A minibinder against MoaE from Thermoprotei

The target is the molybdopterin biosynthesis protein MoaE from the archaeal class Thermoprotei, and the sequence used may be a single domain of it. Its site combines helix, strand and loop, with aromatic and aliphatic side chains beside an arginine-rich stretch near the C-terminus.

Target sequence: MPYIRVGLTESIIDVDSIVNELIEHTKGLGGAIVSFIGYVKGIVDDHRVYELQYTAYQPYTEEVMEKIVVEEVRRNNLLGAIVIHRIGNLKPGDPTIYIFVSANTRKEAFKGASEILERIKHEAPIFKLEKRDDGEYWVIGDGRRVARRRAKNT

Starting binder, 65 residues: MITVEEAKKYPEATIKLKDGRTIAVALLDDGQMVFIDEEKNEIVNLNLEEHLKAFKAMKKMLEEQ

Predicted structure:
Amino acid sequence: MPYIRVGLTESIIDVDSIVNELIEHTKGLGGAIVSFIGYVKGIVDDHRVYELQYTAYQPYTEEVMEKIVVEEVRRNNLLGAIVIHRIGNLKPGDPTIYIFVSANTRKEAFKGASEILERIKHEAPIFKLEKRDDGEYWVIGDGRRVARRRAKNT
Amino acid sequence: MITVEEAKKYPEATIKLKDGRTIAVALLDDGQMVFIDEEKNEIVNLNLEEHLKAFKAMKKMLEEQ
Repeated sequence: MPYIRVGLTESIIDVDSIVNELIEHTKGLGGAIVSFIGYVKGIVDDHRVYELQYTAYQPYTEEVMEKIVVEEVRRNNLLGAIVIHRIGNLKPGDPTIYIFVSANTRKEAFKGASEILERIKHEAPIFKLEKRDDGEYWVIGDGRRVARRRAKNT
Repeated sequence: MITVEEAKKYPEATIKLKDGRTIAVALLDDGQMVFIDEEKNEIVNLNLEEHLKAFKAMKKMLEEQ
């Protein structure tokens, strides 16, 4: 049985602990761990970013993320995956998403990590609001920014 | 708990559910979504499939601004 852990957190994650967890649960069958760690950009379009706000919709965001990870672990013959998305208000340089996969070969590990990332970005219900020195922007698709409109009467 | 009147002040998308309901989807300042049954004028909860439809509709509305 492949080892799968998926979650949302406001907290910083101990990367060494994730690596050790995967190695322990792959019981000598592994050979490669690949990770992707996203982090908050400090400058976008020549503007200073102050904060990046991630909003998720529980239990549905975690359910969608888990379904994606289960499917990709099976499809890419991964031994395990740990995928944690941070939520709440993050500062420039803060990690946003942690994707760690274990596989027997590096080819499977790289492909699996890449495909999990792309599917989470496109399928998981998470809104991303970027707060800059020139305003606040919803971040849509592959980086399109749409200025946030305030509620009427505010 | 936000009221329907207050939620209607926020950017809004509309979806139609398989059960025939028309739902207004409001996007609050903190990124939360509120779902309003337009016929009953009530805030409702959505299941996973319906929520994903609402989320996609809200993204599309934002892109079209």

In the starting complex, the binder's second helix lies across target Y57, Y60, V64, P125, I126, F127, W138 and I140. Binder residues 29 to 31 form backbone hydrogen bonds with target R148, Q53, T55 and Y57. All structures and changes in binding described here are computed, and none has been measured. Every swap is in the binder, and each variant is built on and compared with the best design so far, called the current lead.

1. K9I + F55L is a much poorer predicted binder, and no reliable pose emerges. In the current lead, binder K9 pairs its backbone with that of target K152, while F55, in the second helix, rests against target Y57, P125, I126 and F127. Leucine is smaller and lacks a flat ring, so it may underfill this largely aromatic patch, although K9I could also contribute.

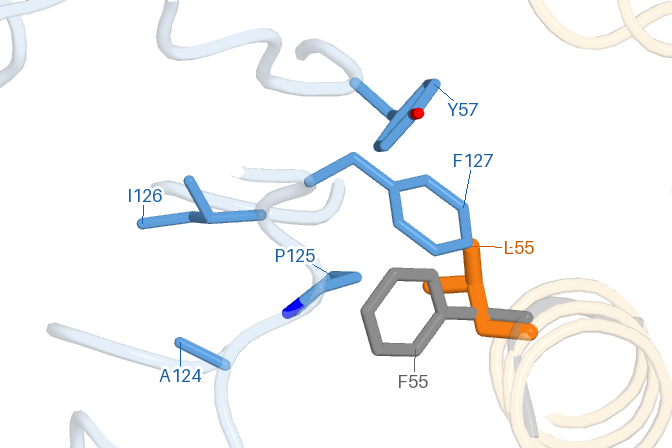
F55L, with the variant laid onto the earlier pose, near target Y57, P125, I126 and F127; the old side chain is gray, the new one orange and the target's residues blue. Each close-up shows one of several predicted models, with close polar atoms joined by dashes; the description keeps to bonds found in a majority of the models.

2. P11W + E63V + Q65Y is predicted to bind far more weakly, with no dependable placement on the target. Beforehand, binder P11 only grazes target R149, E63 lies against target I140 and makes a backbone hydrogen bond to R144, and Q65 touches target V146 and R149, hydrogen bonding to the latter. Two bulky rings may crowd the R149 region, and valine is a poor helix former, but these effects cannot be separated.

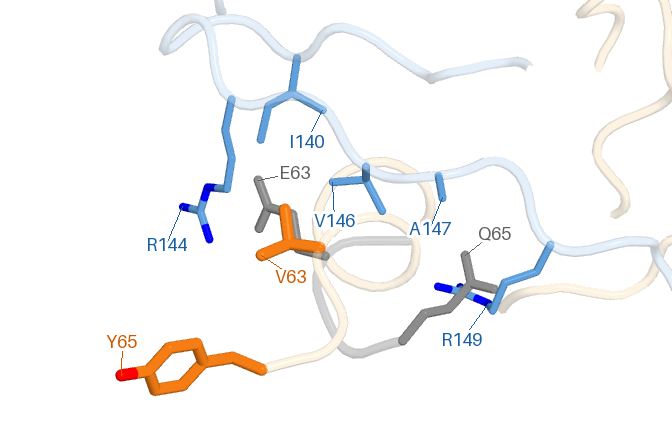
E63V and Q65Y beside target I140, R144, V146 and R149.

3. D30E + L62V gives a much poorer predicted binder. In the loop, binder residue 30 keeps its backbone hydrogen bond to target T55 but loses the one to Q53. In the helix, L62 spans target F127, W138 and I140, whereas the shorter valine reaches only W138, probably leaving a hydrophobic gap. A new hydrogen bond from binder K59 to the backbone of target H122 evidently does not compensate.

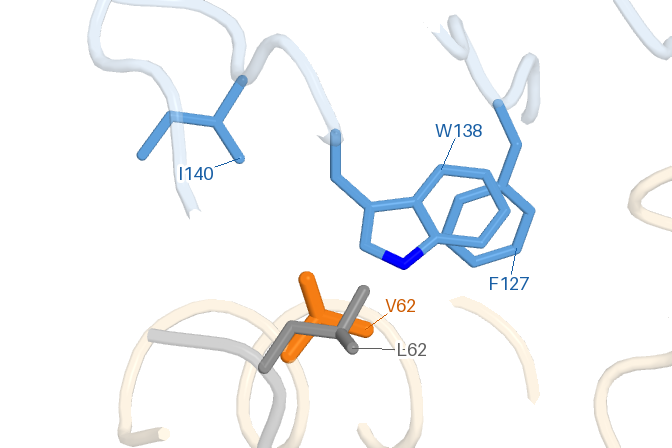
L62V with target F127, W138 and I140.

4. N45K + E63L is predicted to bind more tightly and becomes the current lead. Binder loop position 45 has no lasting target contact with either residue. At 63, leucine keeps the contact with target I140 and replaces the backbone hydrogen bond to R144 with packing against that residue. A nonpolar, helix-friendly side chain plausibly suits I140 and the hydrocarbon stem of the arginine, though N45K may share the credit.

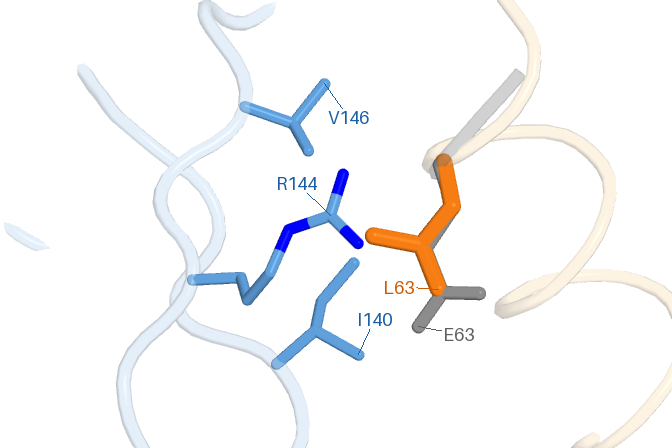
E63L beside target I140, R144 and V146.

5. With Q32T + L48H + L63Y, predicted binding is far weaker and the pose becomes uncertain. All the replaced residues touch the target in the current lead: strand residue Q32 meets target T55, L48 meets target Y60, and L63 meets target I140 and R144. Histidine puts a polar ring where leucine covers an aromatic surface, and tyrosine may be too large at 63. The shorter threonine could matter too.

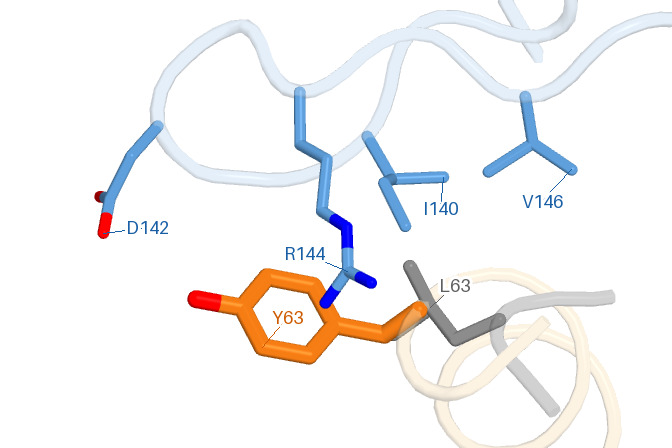
L63Y among target I140, D142, R144 and V146.

6. L46N + L62Y is also a far poorer predicted binder, without a trustworthy pose. Binder L46 makes a backbone hydrogen bond to target Y60, which asparagine could in principle keep unless it reshapes the loop. Binder L62 sits against target F127 and W138, where a long, rigid tyrosine may not fit.

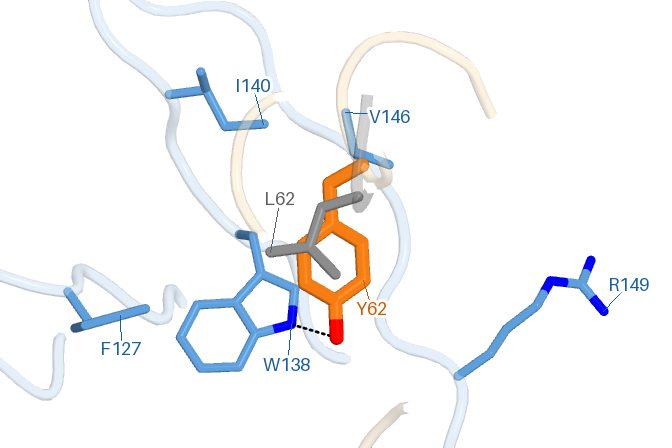
L62Y near target F127, W138, I140 and V146.

7. L27F + D29E is predicted to bind more weakly. On the binder's second strand, phenylalanine touches target F127 and W138 just as leucine does, and E29 retains the backbone hydrogen bond to target R148. However, binder M33 loses contact with target F127. The larger ring may displace its neighbor without reaching any new partner, although the longer acid at 29 cannot be excluded as the cause.

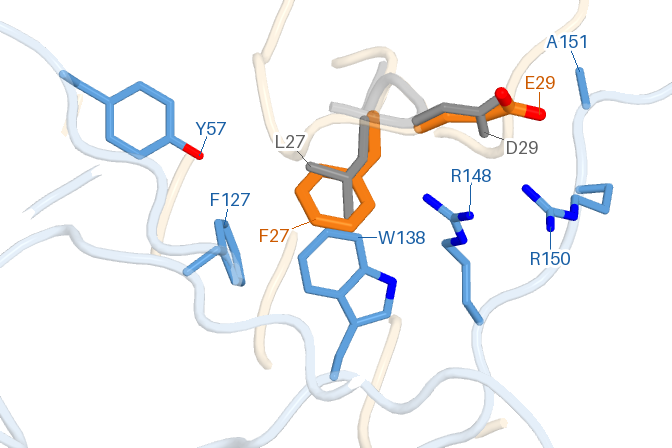
L27F and D29E with target F127, W138, R148 and R150.

8. M33L + E39K + H51F is a better predicted binder, and it takes over as the current lead. On the third strand, L33 preserves methionine's contacts with target Y57 and F127, while binder position 39 stays off the interface. In the helix, F51 keeps histidine's contacts with target Y57 and Y60 and adds P125. A nonpolar ring should suit this cluster of tyrosine and proline, making H51F a likely contributor, though it is not tested alone.

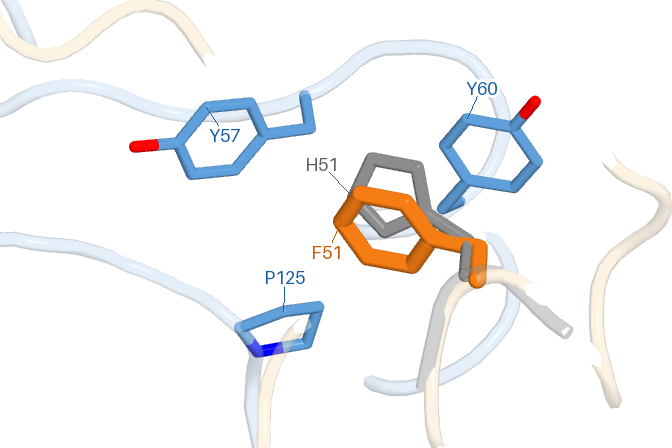
H51F with target Y57, Y60 and P125.

9. E12Q + K53E + M61F leaves predicted binding essentially unchanged and is not kept. None of these binder positions holds a steady contact with the target before or after, which fits the tolerance of changes in charge and size. The backbone pairing of binder K9 with target K152, absent in the current lead, reappears without evident benefit.

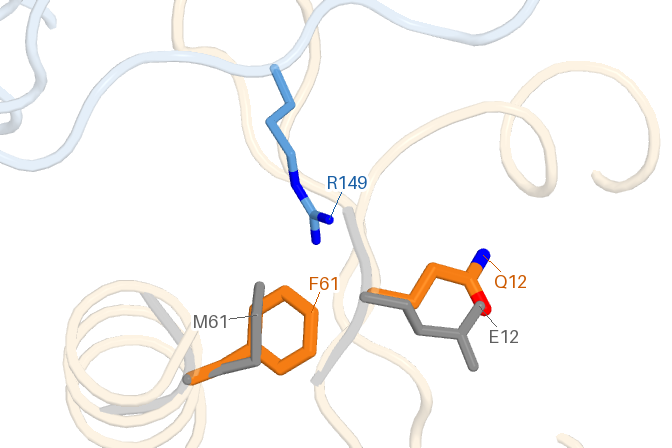
M61F and E12Q, with target R149.

10. G31A + F55L + L62M is predicted to bind much more weakly, and its position on the target is unresolved. Binder G31 makes a backbone hydrogen bond to target Y57, and even an added methyl group could strain a conformation suited to glycine. Methionine brings a more flexible chain to the spot where L62 meets target F127, W138 and I140. F55L again accompanies a lost pose, which suggests that the ring matters without proving it.

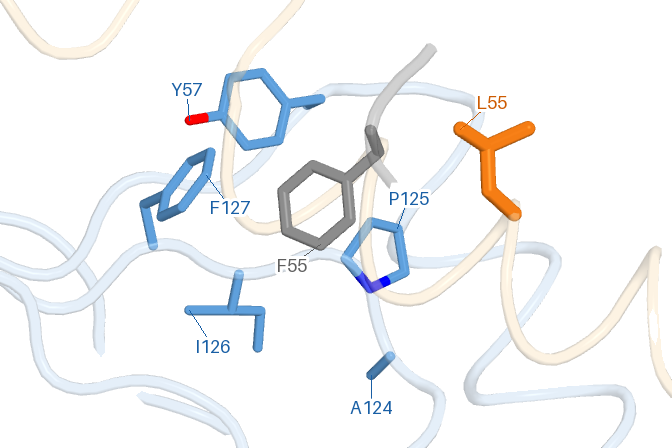
F55L, with the variant laid onto the earlier pose, beside target Y57, P125, I126 and F127.

11. E12N + M58I + M61K is predicted to bind more tightly, making it the new current lead. Binder positions 12 and 61 remain away from the target, and I58 rests on target F127 as methionine did. Elsewhere, binder K9 regains its backbone pairing with target K152 and D29 packs against target R148, while L33 loses touch with target F127. The stiffer isoleucine may settle well against the ring, but the contacts offer no clear explanation for the gain.

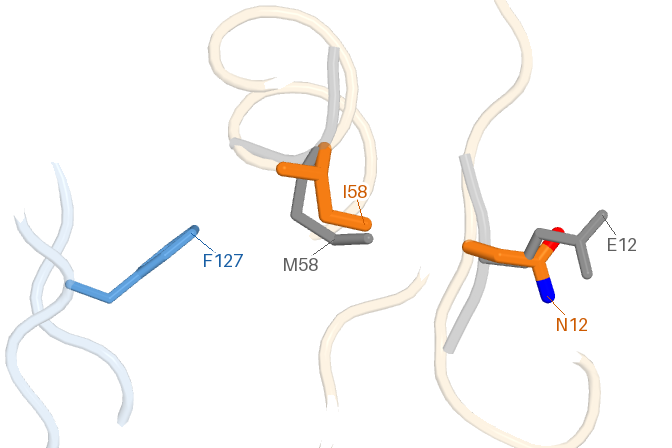
M58I and E12N, with target F127.

12. L48I + L63F makes a poorer predicted binder. Binder I48 still touches target Y60 and also reaches target E63. At binder position 63, phenylalanine keeps target R144 but loses I140, and binder D30 loses its backbone hydrogen bond to target T55. Together with the earlier valine and tyrosine variants, this suggests that leucine's shape matters at 63 and that hydrophobicity alone is insufficient.

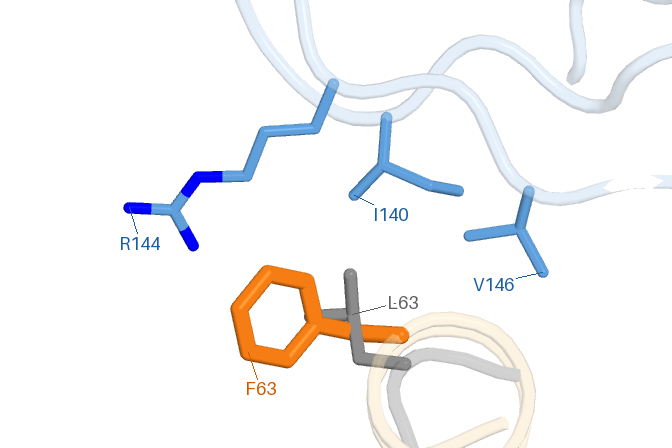
L63F beside target I140, R144 and V146.

13. D30K + K59E is predicted to bind about as well as the current lead, which stays in place. Binder K30 keeps the hydrogen bonds to target Q53 and T55, consistent with their running through the backbone. Binder E59 lies against target F127 and I140 as lysine does, presumably using its hydrocarbon stem, while D29 stops packing on target R148. Neither charge appears essential, although the opposite reversals could offset each other.

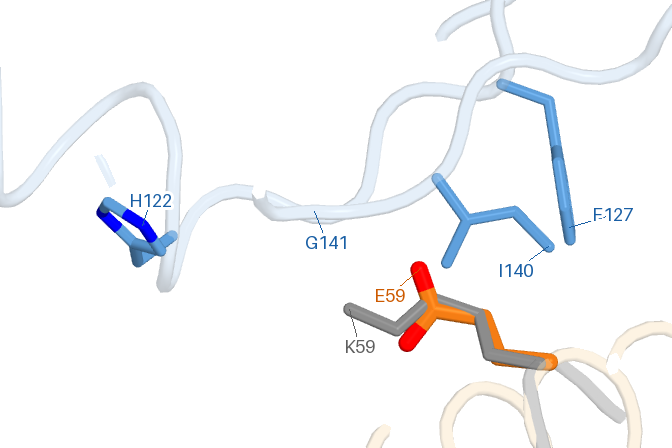
K59E near target H122, F127 and I140.

14. For L33M + K61L, the prediction is weaker binding. Both leucine and methionine at binder position 33 touch target Y57, and position 61 makes no steady contact, so the contacts do not account for the loss. Methionine's flexibility or an exposed leucine on the helix might carry a cost.

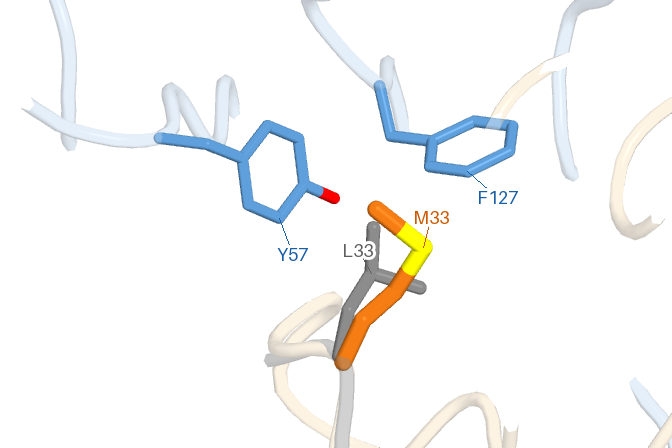
L33M with target Y57 and F127.

15. Y10M + L33M + E64K is a poorer predicted binder. Methionine in the binder's loop gives up Y10's contact with target A151, and binder D29 no longer packs on target R148, which may loosen the hold on the target's C-terminal stretch. Binder M33 still meets target Y57, and position 64 remains off the interface. This second setback involving L33M hints that leucine is preferable there.

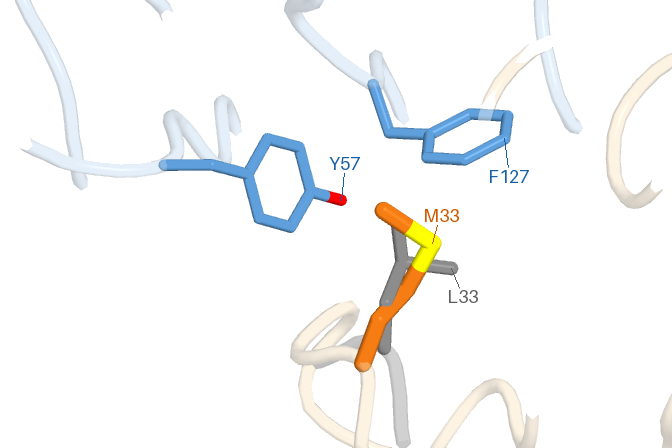
L33M beside target Y57 and F127.

16. L27K + L33I + L62Y is predicted to bind far more weakly. Binder K27 still touches target F127 and W138 but brings a charge to their nonpolar surface, and I33 adds target F127 to its contact with Y57. Binder Y62 retains only target W138, losing F127 and I140, as might be expected of a poorly fitting ring. The disturbance extends further: binder K9 and D30 lose their backbone hydrogen bonds to target K152 and Q53, respectively, and K59 leaves target F127.

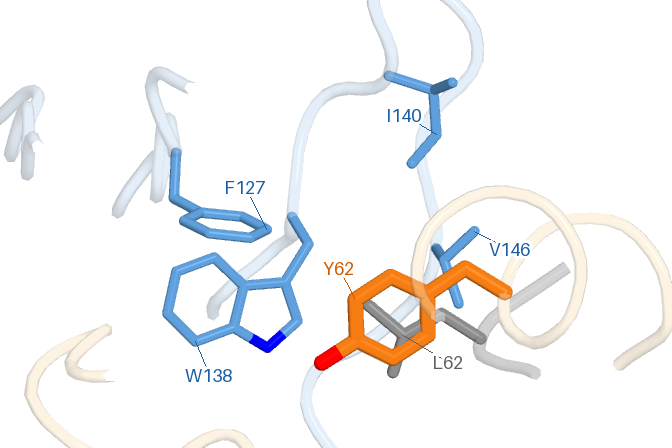
L62Y among target F127, W138, I140 and V146.

The best design overall is variant 11, a far better predicted binder than the start, with a confidently modelled interface that includes a salt bridge from binder D29 to target R150. It carries E12N + M33L + E39K + N45K + H51F + M58I + M61K + E63L.

Final binder: MITVEEAKKYPNATIKLKDGRTIAVALLDDGQLVFIDEKKNEIVKLNLEEFLKAFKAIKKKLLEQ

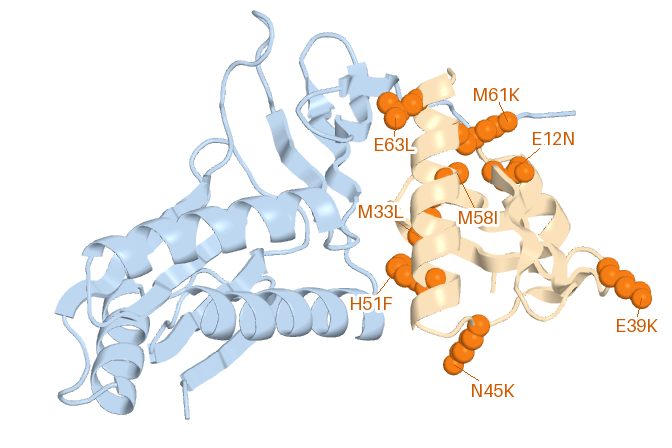
The whole final complex, with the target pale blue, the binder pale orange and side chains that differ from the start shown as orange spheres.

The predictions favor a binder that covers this target's hydrophobic surface with closely fitted side chains, mostly from one helix. Phenylalanines at binder positions 51 and 55 suit the patch formed by target Y57, Y60, P125, I126 and F127, flanked by L48 on target Y60 and L52 on target V64 and P125. Aliphatic residues suit the rest: binder L27, I58 and L62 around target F127, L63 against target I140 and R144, and L33 on target Y57. At the margins, the favored design keeps backbone hydrogen bonds from binder positions 9, 29 to 31 and 46, along with Y10 on target A151 and Q65 on target V146 and R149.

Because swaps always come in groups, the cautions are inferences. The predictions argue most consistently against replacing binder L62, shrinking F55, putting valine or an aromatic ring at 63, and returning to methionine at 33. They also disfavor a ring or a charge at 27, while leaving some freedom of charge at 30 and 59 and at noncontacting positions such as 12 and 53.